Engineer: The target is a DUF2249 domain-containing protein from Ideonella sp.

Target sequence: MTLTTYGTKIDLREIPPRCHHSLVLNTYRLLQVGQSMELIHDQDPSAVYDQLQEHDAGGFFWNCMETAPSVWRGRVVRLEQRSNPAPALPHHPDALHGADA

Starting nanobody, numbered sequentially: QVQLVESGGGLVQPGGSLRLSCAASGFTSGINIMGWYRQAPGKQRELVARFISERTKYYADSVKGRFTISGDNAKNTVYLQMNSLKPEDTAVYYCNAIKIIPTENWRADDYWGQGTQVTVSS

Predicted starting complex, target first:
Amino acid sequence: MTLTTYGTKIDLREIPPRCHHSLVLNTYRLLQVGQSMELIHDQDPSAVYDQLQEHDAGGFFWNCMETAPSVWRGRVVRLEQRSNPAPALPHHPDALHGADA
Amino acid sequence: QVQLVESGGGLVQPGGSLRLSCAASGFTSGINIMGWYRQAPGKQRELVARFISERTKYYADSVKGRFTISGDNAKNTVYLQMNSLKPEDTAVYYCNAIKIIPTENWRADDYWGQGTQVTVSS
Repeated sequence: MTLTTYGTKIDLREIPPRCHHSLVLNTYRLLQVGQSMELIHDQDPSAVYDQLQEHDAGGFFWNCMETAPSVWRGRVVRLEQRSNPAPALPHHPDALHGADA
Repeated sequence: QVQLVESGGGLVQPGGSLRLSCAASGFTSGINIMGWYRQAPGKQRELVARFISERTKYYADSVKGRFTISGDNAKNTVYLQMNSLKPEDTAVYYCNAIKIIPTENWRADDYWGQGTQVTVSS
């Protein structure tokens, strides 16, 4: 099945444990608000939840279930950011300090 | 057509209390996560508190111990109890709702209220 950037699935059973932290965090950082990723693990992925809580508490929704013996599926949904830029300026000082892109 | 209506803002003296309410309408099936942001003039909008579930709530460090978020599923309403208010709590407070749709690949749509002014001044 073809995976897309906003439907990302990570099978941690195929990834060396030492790489789990960086792979999960890097993938999470690429999610836009409203996008999600799915994690597949052979055990309860509570360590991933704890990692994300340490990084971005309040910024994601977590749903996890064992869908078959030794098959755990975790879902991480990216929520609205904890801090947003100021609203678009009604006039833009030419200092360009708020480059919009 | 989700609509969010905030109420409960106003002017209060330092040390006072206010209770904000956000009533949501137009909800359909799905998972609804509600919270409060605030924005003071010239500052970024910041998350104040989020009610993710009955067991999981988020509070900004600047309001921990003073603010309490709660939900009322029967009324589709979220509340923010703000105690021991300080001048730095002065801001427009916005209700935010995030509707998660598992049957649409867990897509999340977010909604915002119009805001309610809270002013803490002697």

Analyst: All structures and effects here are computed predictions, and none has been confirmed by experiment.

Engineer: What happens with I98L and R107H, both in the nanobody's CDR3?

Analyst: The pair is predicted to destabilize the complex. L98 lies against target L79 as the isoleucine does, and H107 only grazes target G34 and V77. But the nanobody shifts, and its framework residues Y37, R45 and L47 lose hydrogen bonds to the target backbone. Neither mutation can be singled out, and the starting design remains the parent.

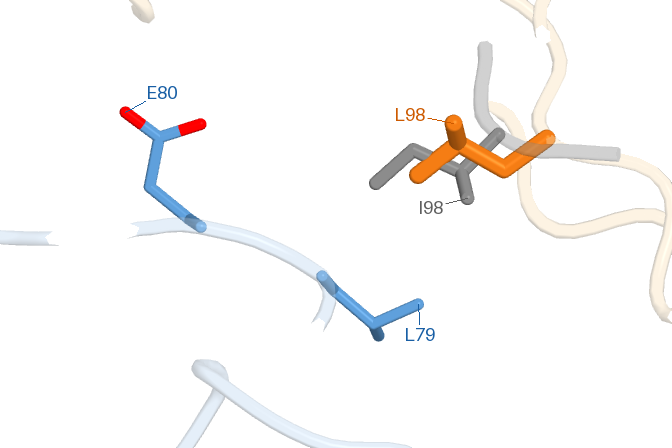
I98L beside target L79 and E80, with the old side chain gray, the new one orange and target residues blue. In every panel, a dashed line is a polar contact in that particular model; the text goes by what most predictions agree on, which may be fewer bonds.

Engineer: And I33V, in CDR1?

Analyst: Predicted stability is essentially unchanged, so it is not kept. The isoleucine rests on target F61 and L79, while valine, one carbon smaller, hardly reaches them. The nanobody's W106 gains contact with F61, which may compensate.

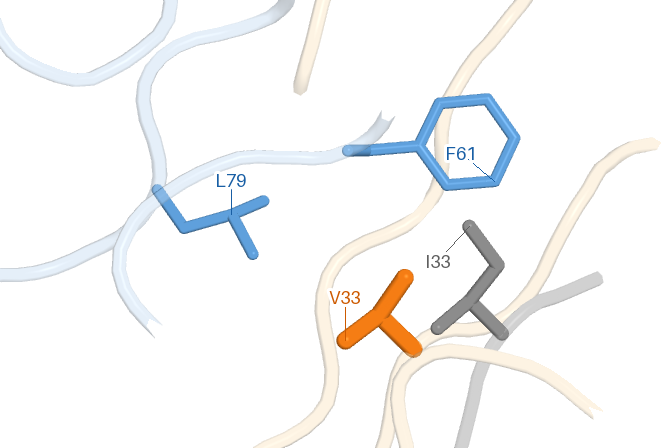
I33V with target F61 and L79.

Engineer: What about I33L together with I98P?

Analyst: This mutant is predicted to destabilize the complex greatly. Both parent isoleucines touch target L79, but the mutant cannot be placed reliably, so its contacts are unknown. Leucine branches differently, and proline constrains the backbone and removes a hydrogen bond donor, so either could be responsible.

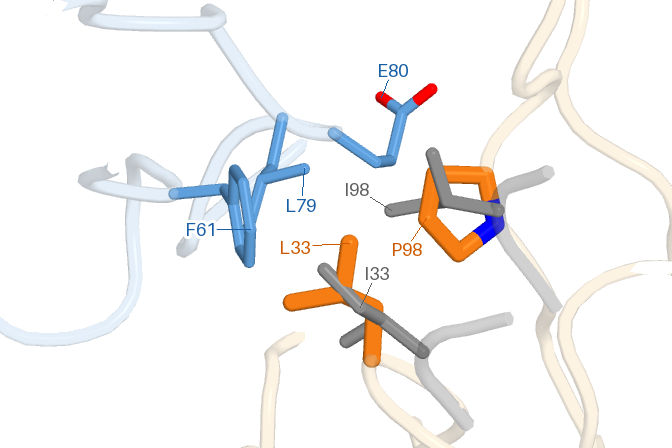
I33L and I98P laid onto the parent's pose, with target F61, L79 and E80.

Engineer: How do N96R and N105T fare in CDR3?

Analyst: They are predicted to destabilize the complex severely. Where N96 only brushes target E80, arginine forms a salt bridge with it and bonds to the L79 backbone. Position 105 remains a light contact. However, the pose moves, and the nanobody's Y37 loses its bonds to the backbone of target E80 and Q81. The new charge pair may come at the expense of that framework fit.

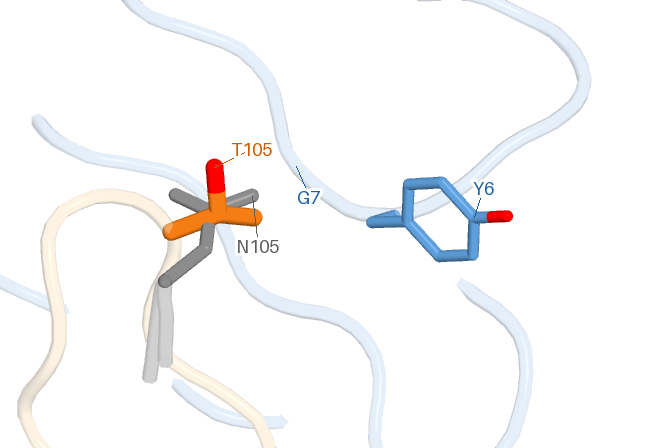
N105T with target Y6 and G7, the parent laid onto the new pose.

Engineer: Suppose position 33 takes a tryptophan, I33W.

Analyst: A large destabilization is predicted. Isoleucine fits against target F61 and L79, whereas the tryptophan mutant has no dependable placement. The double ring is probably too bulky for that space.

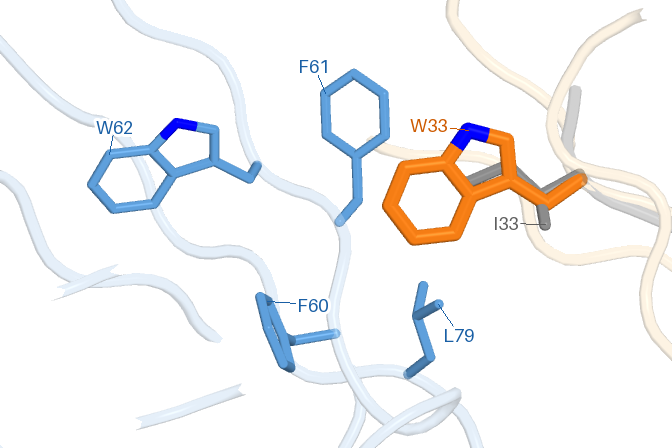
I33W laid onto the parent's pose, with target F60, F61, W62 and L79.

Engineer: What does N105R do alone?

Analyst: It is predicted to destabilize the complex substantially. The asparagine just skims target Y6 and R75, while the arginine leans on Y6 and bonds through its backbone to S36. Yet the nanobody shifts, and its Y37 and Q44 lose contact with target Q81 and N84. Local gains here seem not to repay losses along the framework.

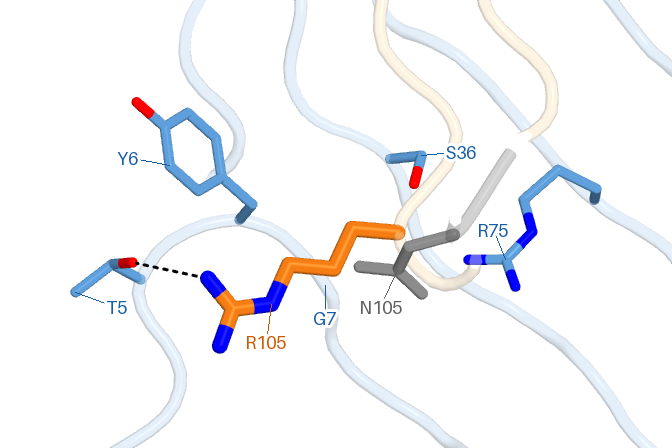
N105R with target T5, Y6, G7, S36 and R75.

Engineer: And R50K, in CDR2?

Analyst: Although the charge is preserved, this is predicted to destabilize the complex sharply. R50 bonds to the backbone of target G58 and E80 and lies against L79, and with lysine the binding arrangement becomes uncertain. Arginine's flat guanidinium group can donate hydrogen bonds across a wider span than lysine's single amine, which probably matters here.

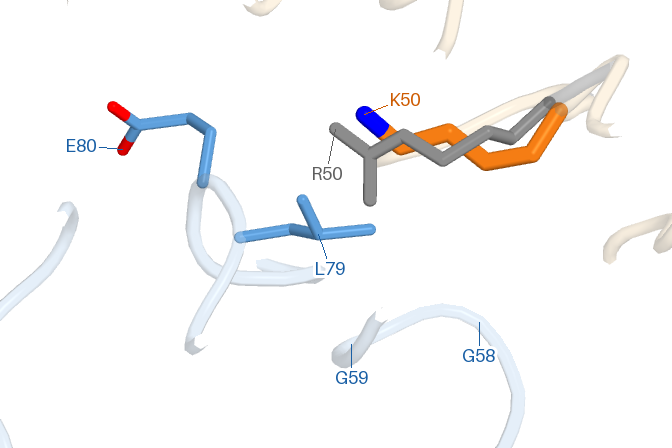
R50K laid onto the parent's pose, with target G58, G59, L79 and E80.

Engineer: What comes of D110S, in CDR3?

Analyst: It is predicted to stabilize the complex, and this mutant becomes the parent. The aspartate puts a negative charge next to target E80, whereas serine hydrogen bonds to it, so a likely repulsion becomes an attraction. The nanobody's W106 also gains a backbone bond to target S36 and contact with F61, though its A108 loses packing against target G34.

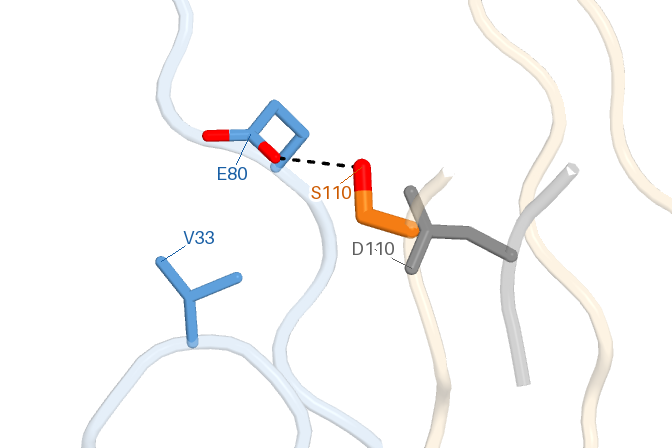
D110S with target V33 and E80.

Engineer: On that parent, what about I100R in CDR3?

Analyst: The prediction is a strongly destabilized complex. I100 covers target F61 and V77, and the arginine mutant yields no trustworthy pose. A long, charged side chain is probably a poor match for this hydrophobic patch.

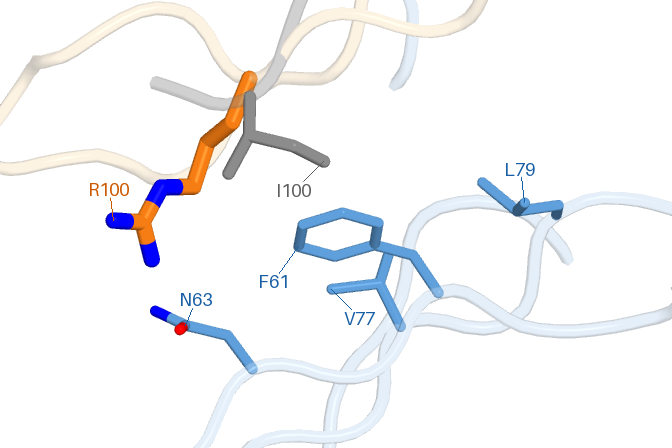
I100R with target F61, N63, V77 and L79.

Engineer: How about Y58N in CDR2, with N96Q?

Analyst: Together they are predicted to destabilize the complex heavily. Y58 spreads over target A57, G58 and R82, but asparagine reaches only G58. Position 96 grazes target E80 either way, and framework contacts with target Q81 and N84 weaken. Losing the ring is a plausible cause, though the mutations are not separated.

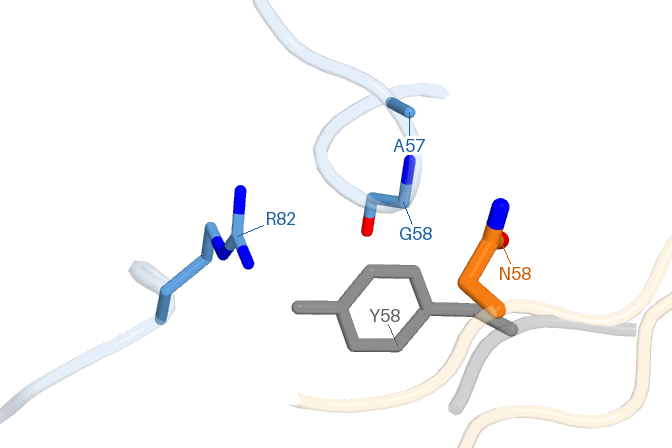
Y58N with target A57, G58 and R82.

Engineer: And M34T, in CDR1?

Analyst: It is predicted to leave stability about where it is. Neither methionine nor threonine makes a lasting contact with the target, which fits the lack of effect. The parent keeps M34.

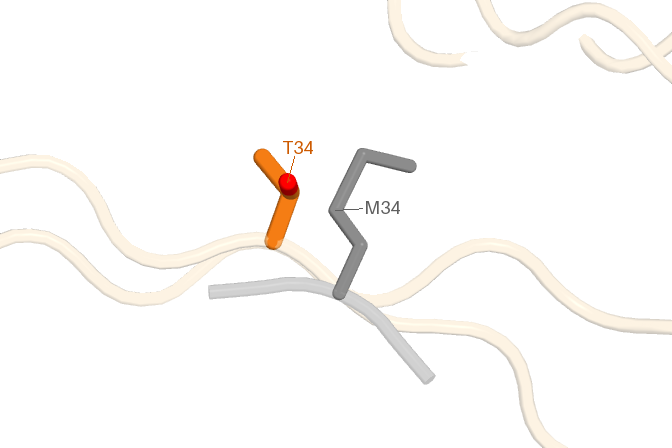
M34T, with no target residue close enough to draw.

Engineer: What if position 100 becomes valine, I100V?

Analyst: No appreciable change in stability is predicted. Valine keeps the contact with target F61 and gives up the one with V77, so a slightly smaller branched hydrophobe appears to suffice. The parent retains isoleucine.

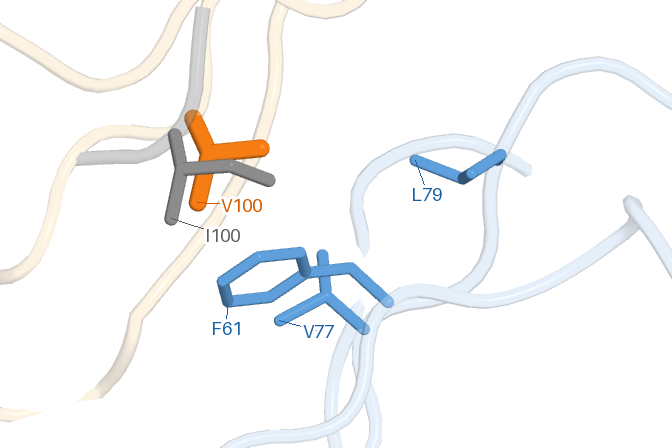
I100V with target F61, V77 and L79.

Engineer: And tyrosine there, I100Y?

Analyst: That is predicted to destabilize the complex greatly. Tyrosine keeps target V77 but loses F61, the reverse of valine. The nanobody's W106 also loses F61, N63 and its bond to S36 on the target. The ring probably crowds a site that suits compact aliphatic side chains.

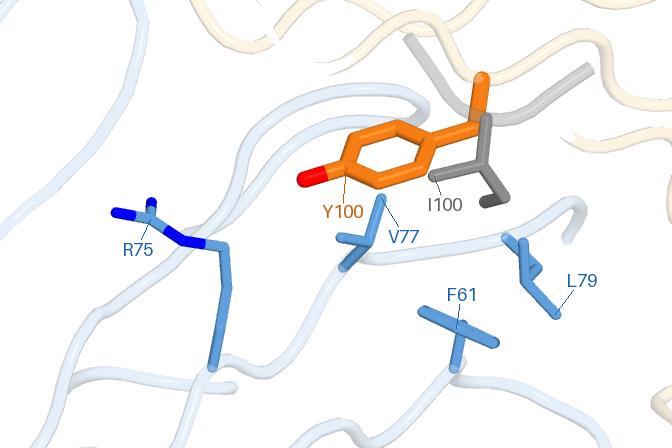
I100Y with target F61, R75, V77 and L79.

Engineer: What do S53G in CDR2 and T103G in CDR3 do?

Analyst: They are predicted to stabilize the complex, and both pass into the parent. Neither position holds a steady contact with the target before or after, but the backbone of the nanobody's E104 gains a bond to target K9. Glycine permits backbone angles other residues disfavor, so the loops may settle more easily. How much each mutation contributes is unknown.

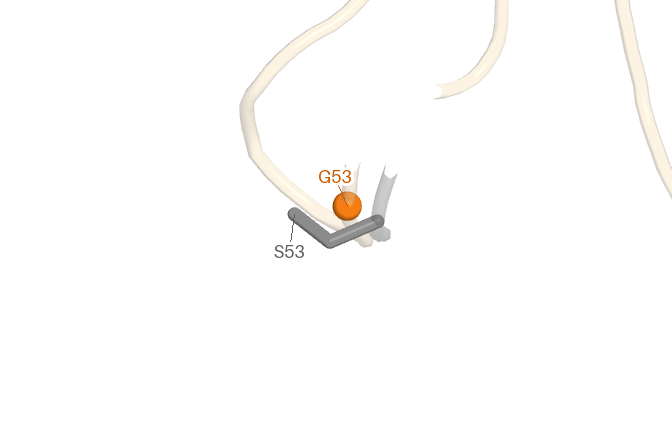
S53G, with no target residue near enough to show.

Engineer: What does I33V do in this parent?

Analyst: Here it is predicted to stabilize the complex, so it is carried forward. Valine keeps target L79 and releases F61, as do the nanobody's I31 and W106, while its I52 now settles against both F61 and L79. The smaller side chain may make room for I52. Since the same mutation is neutral in the starting design, its benefit appears to depend on the intervening mutations.

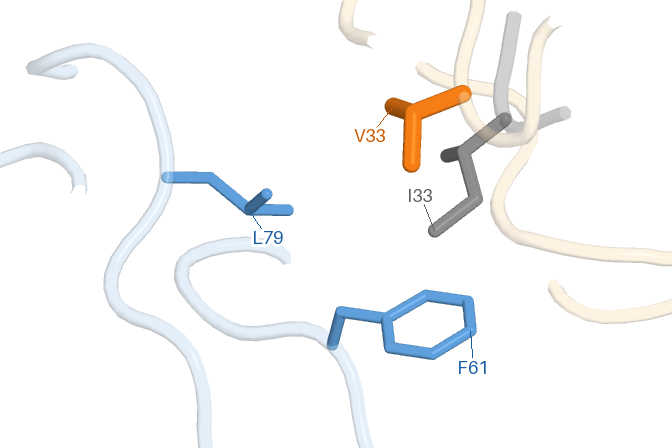
I33V with target F61 and L79.

Engineer: What about E104D and R107D, in CDR3?

Analyst: This pair is predicted to destabilize the complex. The backbone bond from position 104 switches from target K9 to R75, and position 107, already peripheral, brushes only target G34 and no longer V77. The nanobody's W106 loses its bond to target S36. The loop may be less well seated, though neither mutation alone can be blamed.

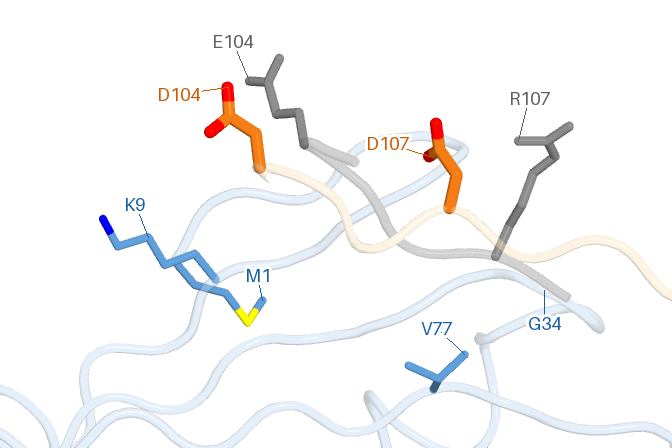
R107D and E104D with target M1, K9, G34 and V77.

Engineer: And Y58E combined with I98F?

Analyst: Destabilization is predicted. Glutamate forms a salt bridge with target R82 but gives up tyrosine's packing against it and A57. Phenylalanine extends beyond target L79 to the target's V33 and E80. The pose shifts, and the nanobody's Y37 loses contact with R82. The added contacts may not make up for the disturbed packing around that arginine.

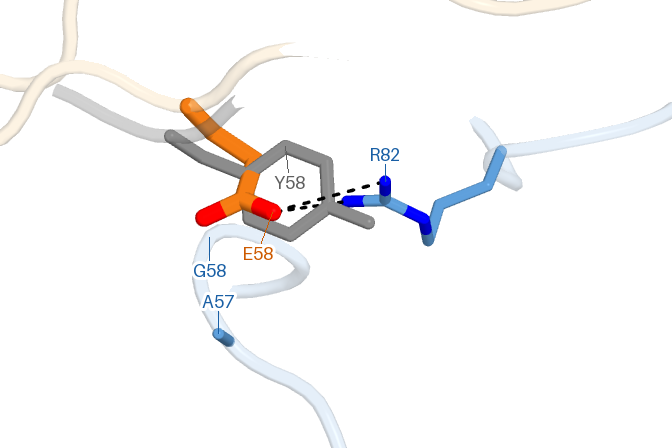
Y58E with target A57, G58 and R82.

Engineer: How does I52N in CDR2 fare with A108K in CDR3?

Analyst: The mutant is predicted to destabilize the complex severely. I52 sits against target G58, F61 and L79, whereas the polar asparagine merely skims F60. K108 touches target G34 and L79 but lacks alanine's backbone bond to G34. The nanobody also moves, loosening its framework contacts with target E80, R82 and N84. Either the lost hydrophobic cover or the longer side chain at 108 could be behind this.

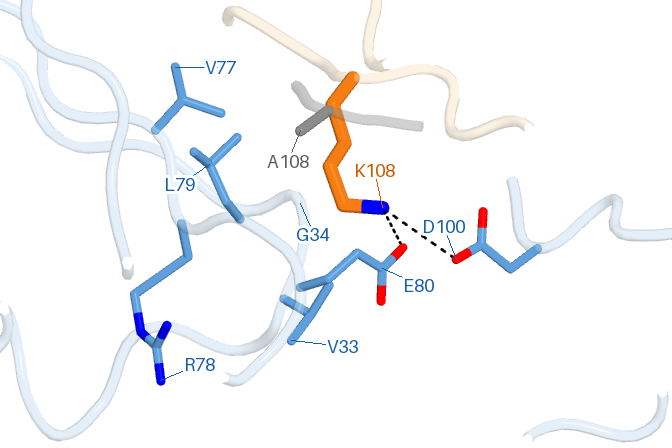
A108K with target V33, G34, V77, R78, L79, E80 and D100.

Engineer: And I100Y with S110E?

Analyst: A large destabilization is predicted, and the mutant cannot be positioned with any certainty. It replaces the isoleucine on target F61 and V77 and the serine bonded to target E80. I100Y is already very unfavorable alone in an earlier parent, and glutamate probably restores the repulsion with E80.

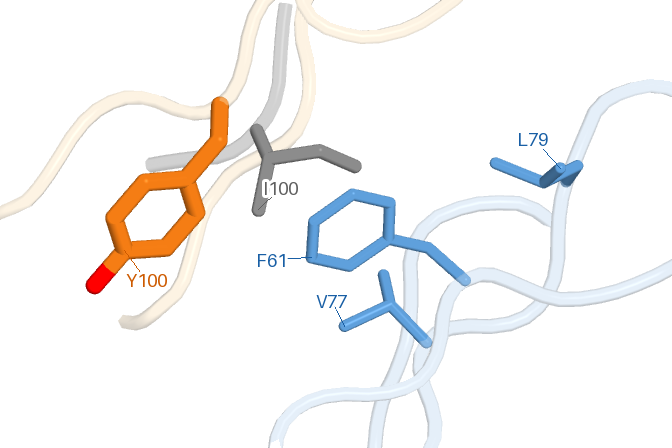
I100Y laid onto the parent's pose, with target F61, V77 and L79.

Engineer: Which design is best overall?

Analyst: The one carrying I33V, S53G, T103G and D110S. It is predicted to form a far more stable complex than the starting design, with a confidently modelled interface.

Its sequence: QVQLVESGGGLVQPGGSLRLSCAASGFTSGINVMGWYRQAPGKQRELVARFIGERTKYYADSVKGRFTISGDNAKNTVYLQMNSLKPEDTAVYYCNAIKIIPGENWRADSYWGQGTQVTVSS

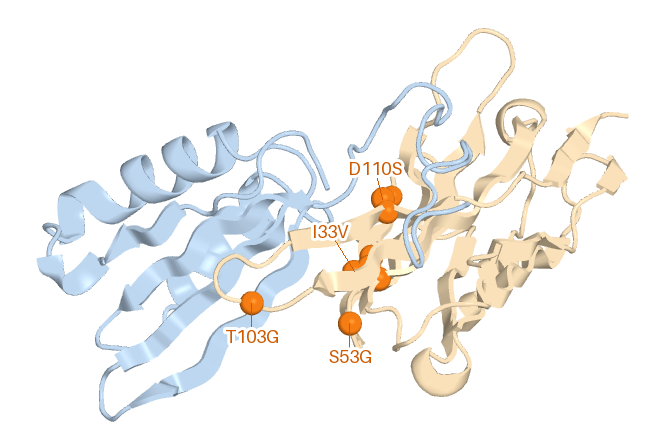
The whole final complex, with the target pale blue, the nanobody pale orange and side chains that differ from the start as orange spheres.

Engineer: So what does this target want from a binder?

Analyst: The predictions favor compact aliphatic side chains over the target's hydrophobic patch of F61, V77 and L79. In the nanobody, that means valine at 33, isoleucine at 52 and 98, and isoleucine or valine at 100. Alongside them, W106 covers target N63, R75 and V77.

They also favor keeping the hold on the target's loop from E80 to P87. Nanobody Y37, R45 and L47 bond to its backbone, R50 bridges target G58 and E80, and Y58 lays its ring against target R82. Beside target E80, position 110 does best with a small, neutral hydrogen bonder such as serine. Glycines at 53 and 103 are favored as a pair, with the CDR3 backbone bonded to target K9, G34 and S36.

The predictions argue against tryptophan at 33, tyrosine or arginine at 100, lysine at 50, arginine at 105 and an acid at 110. They also warn against accepting a new salt bridge or extra packing when it shifts the nanobody and costs the framework its contacts.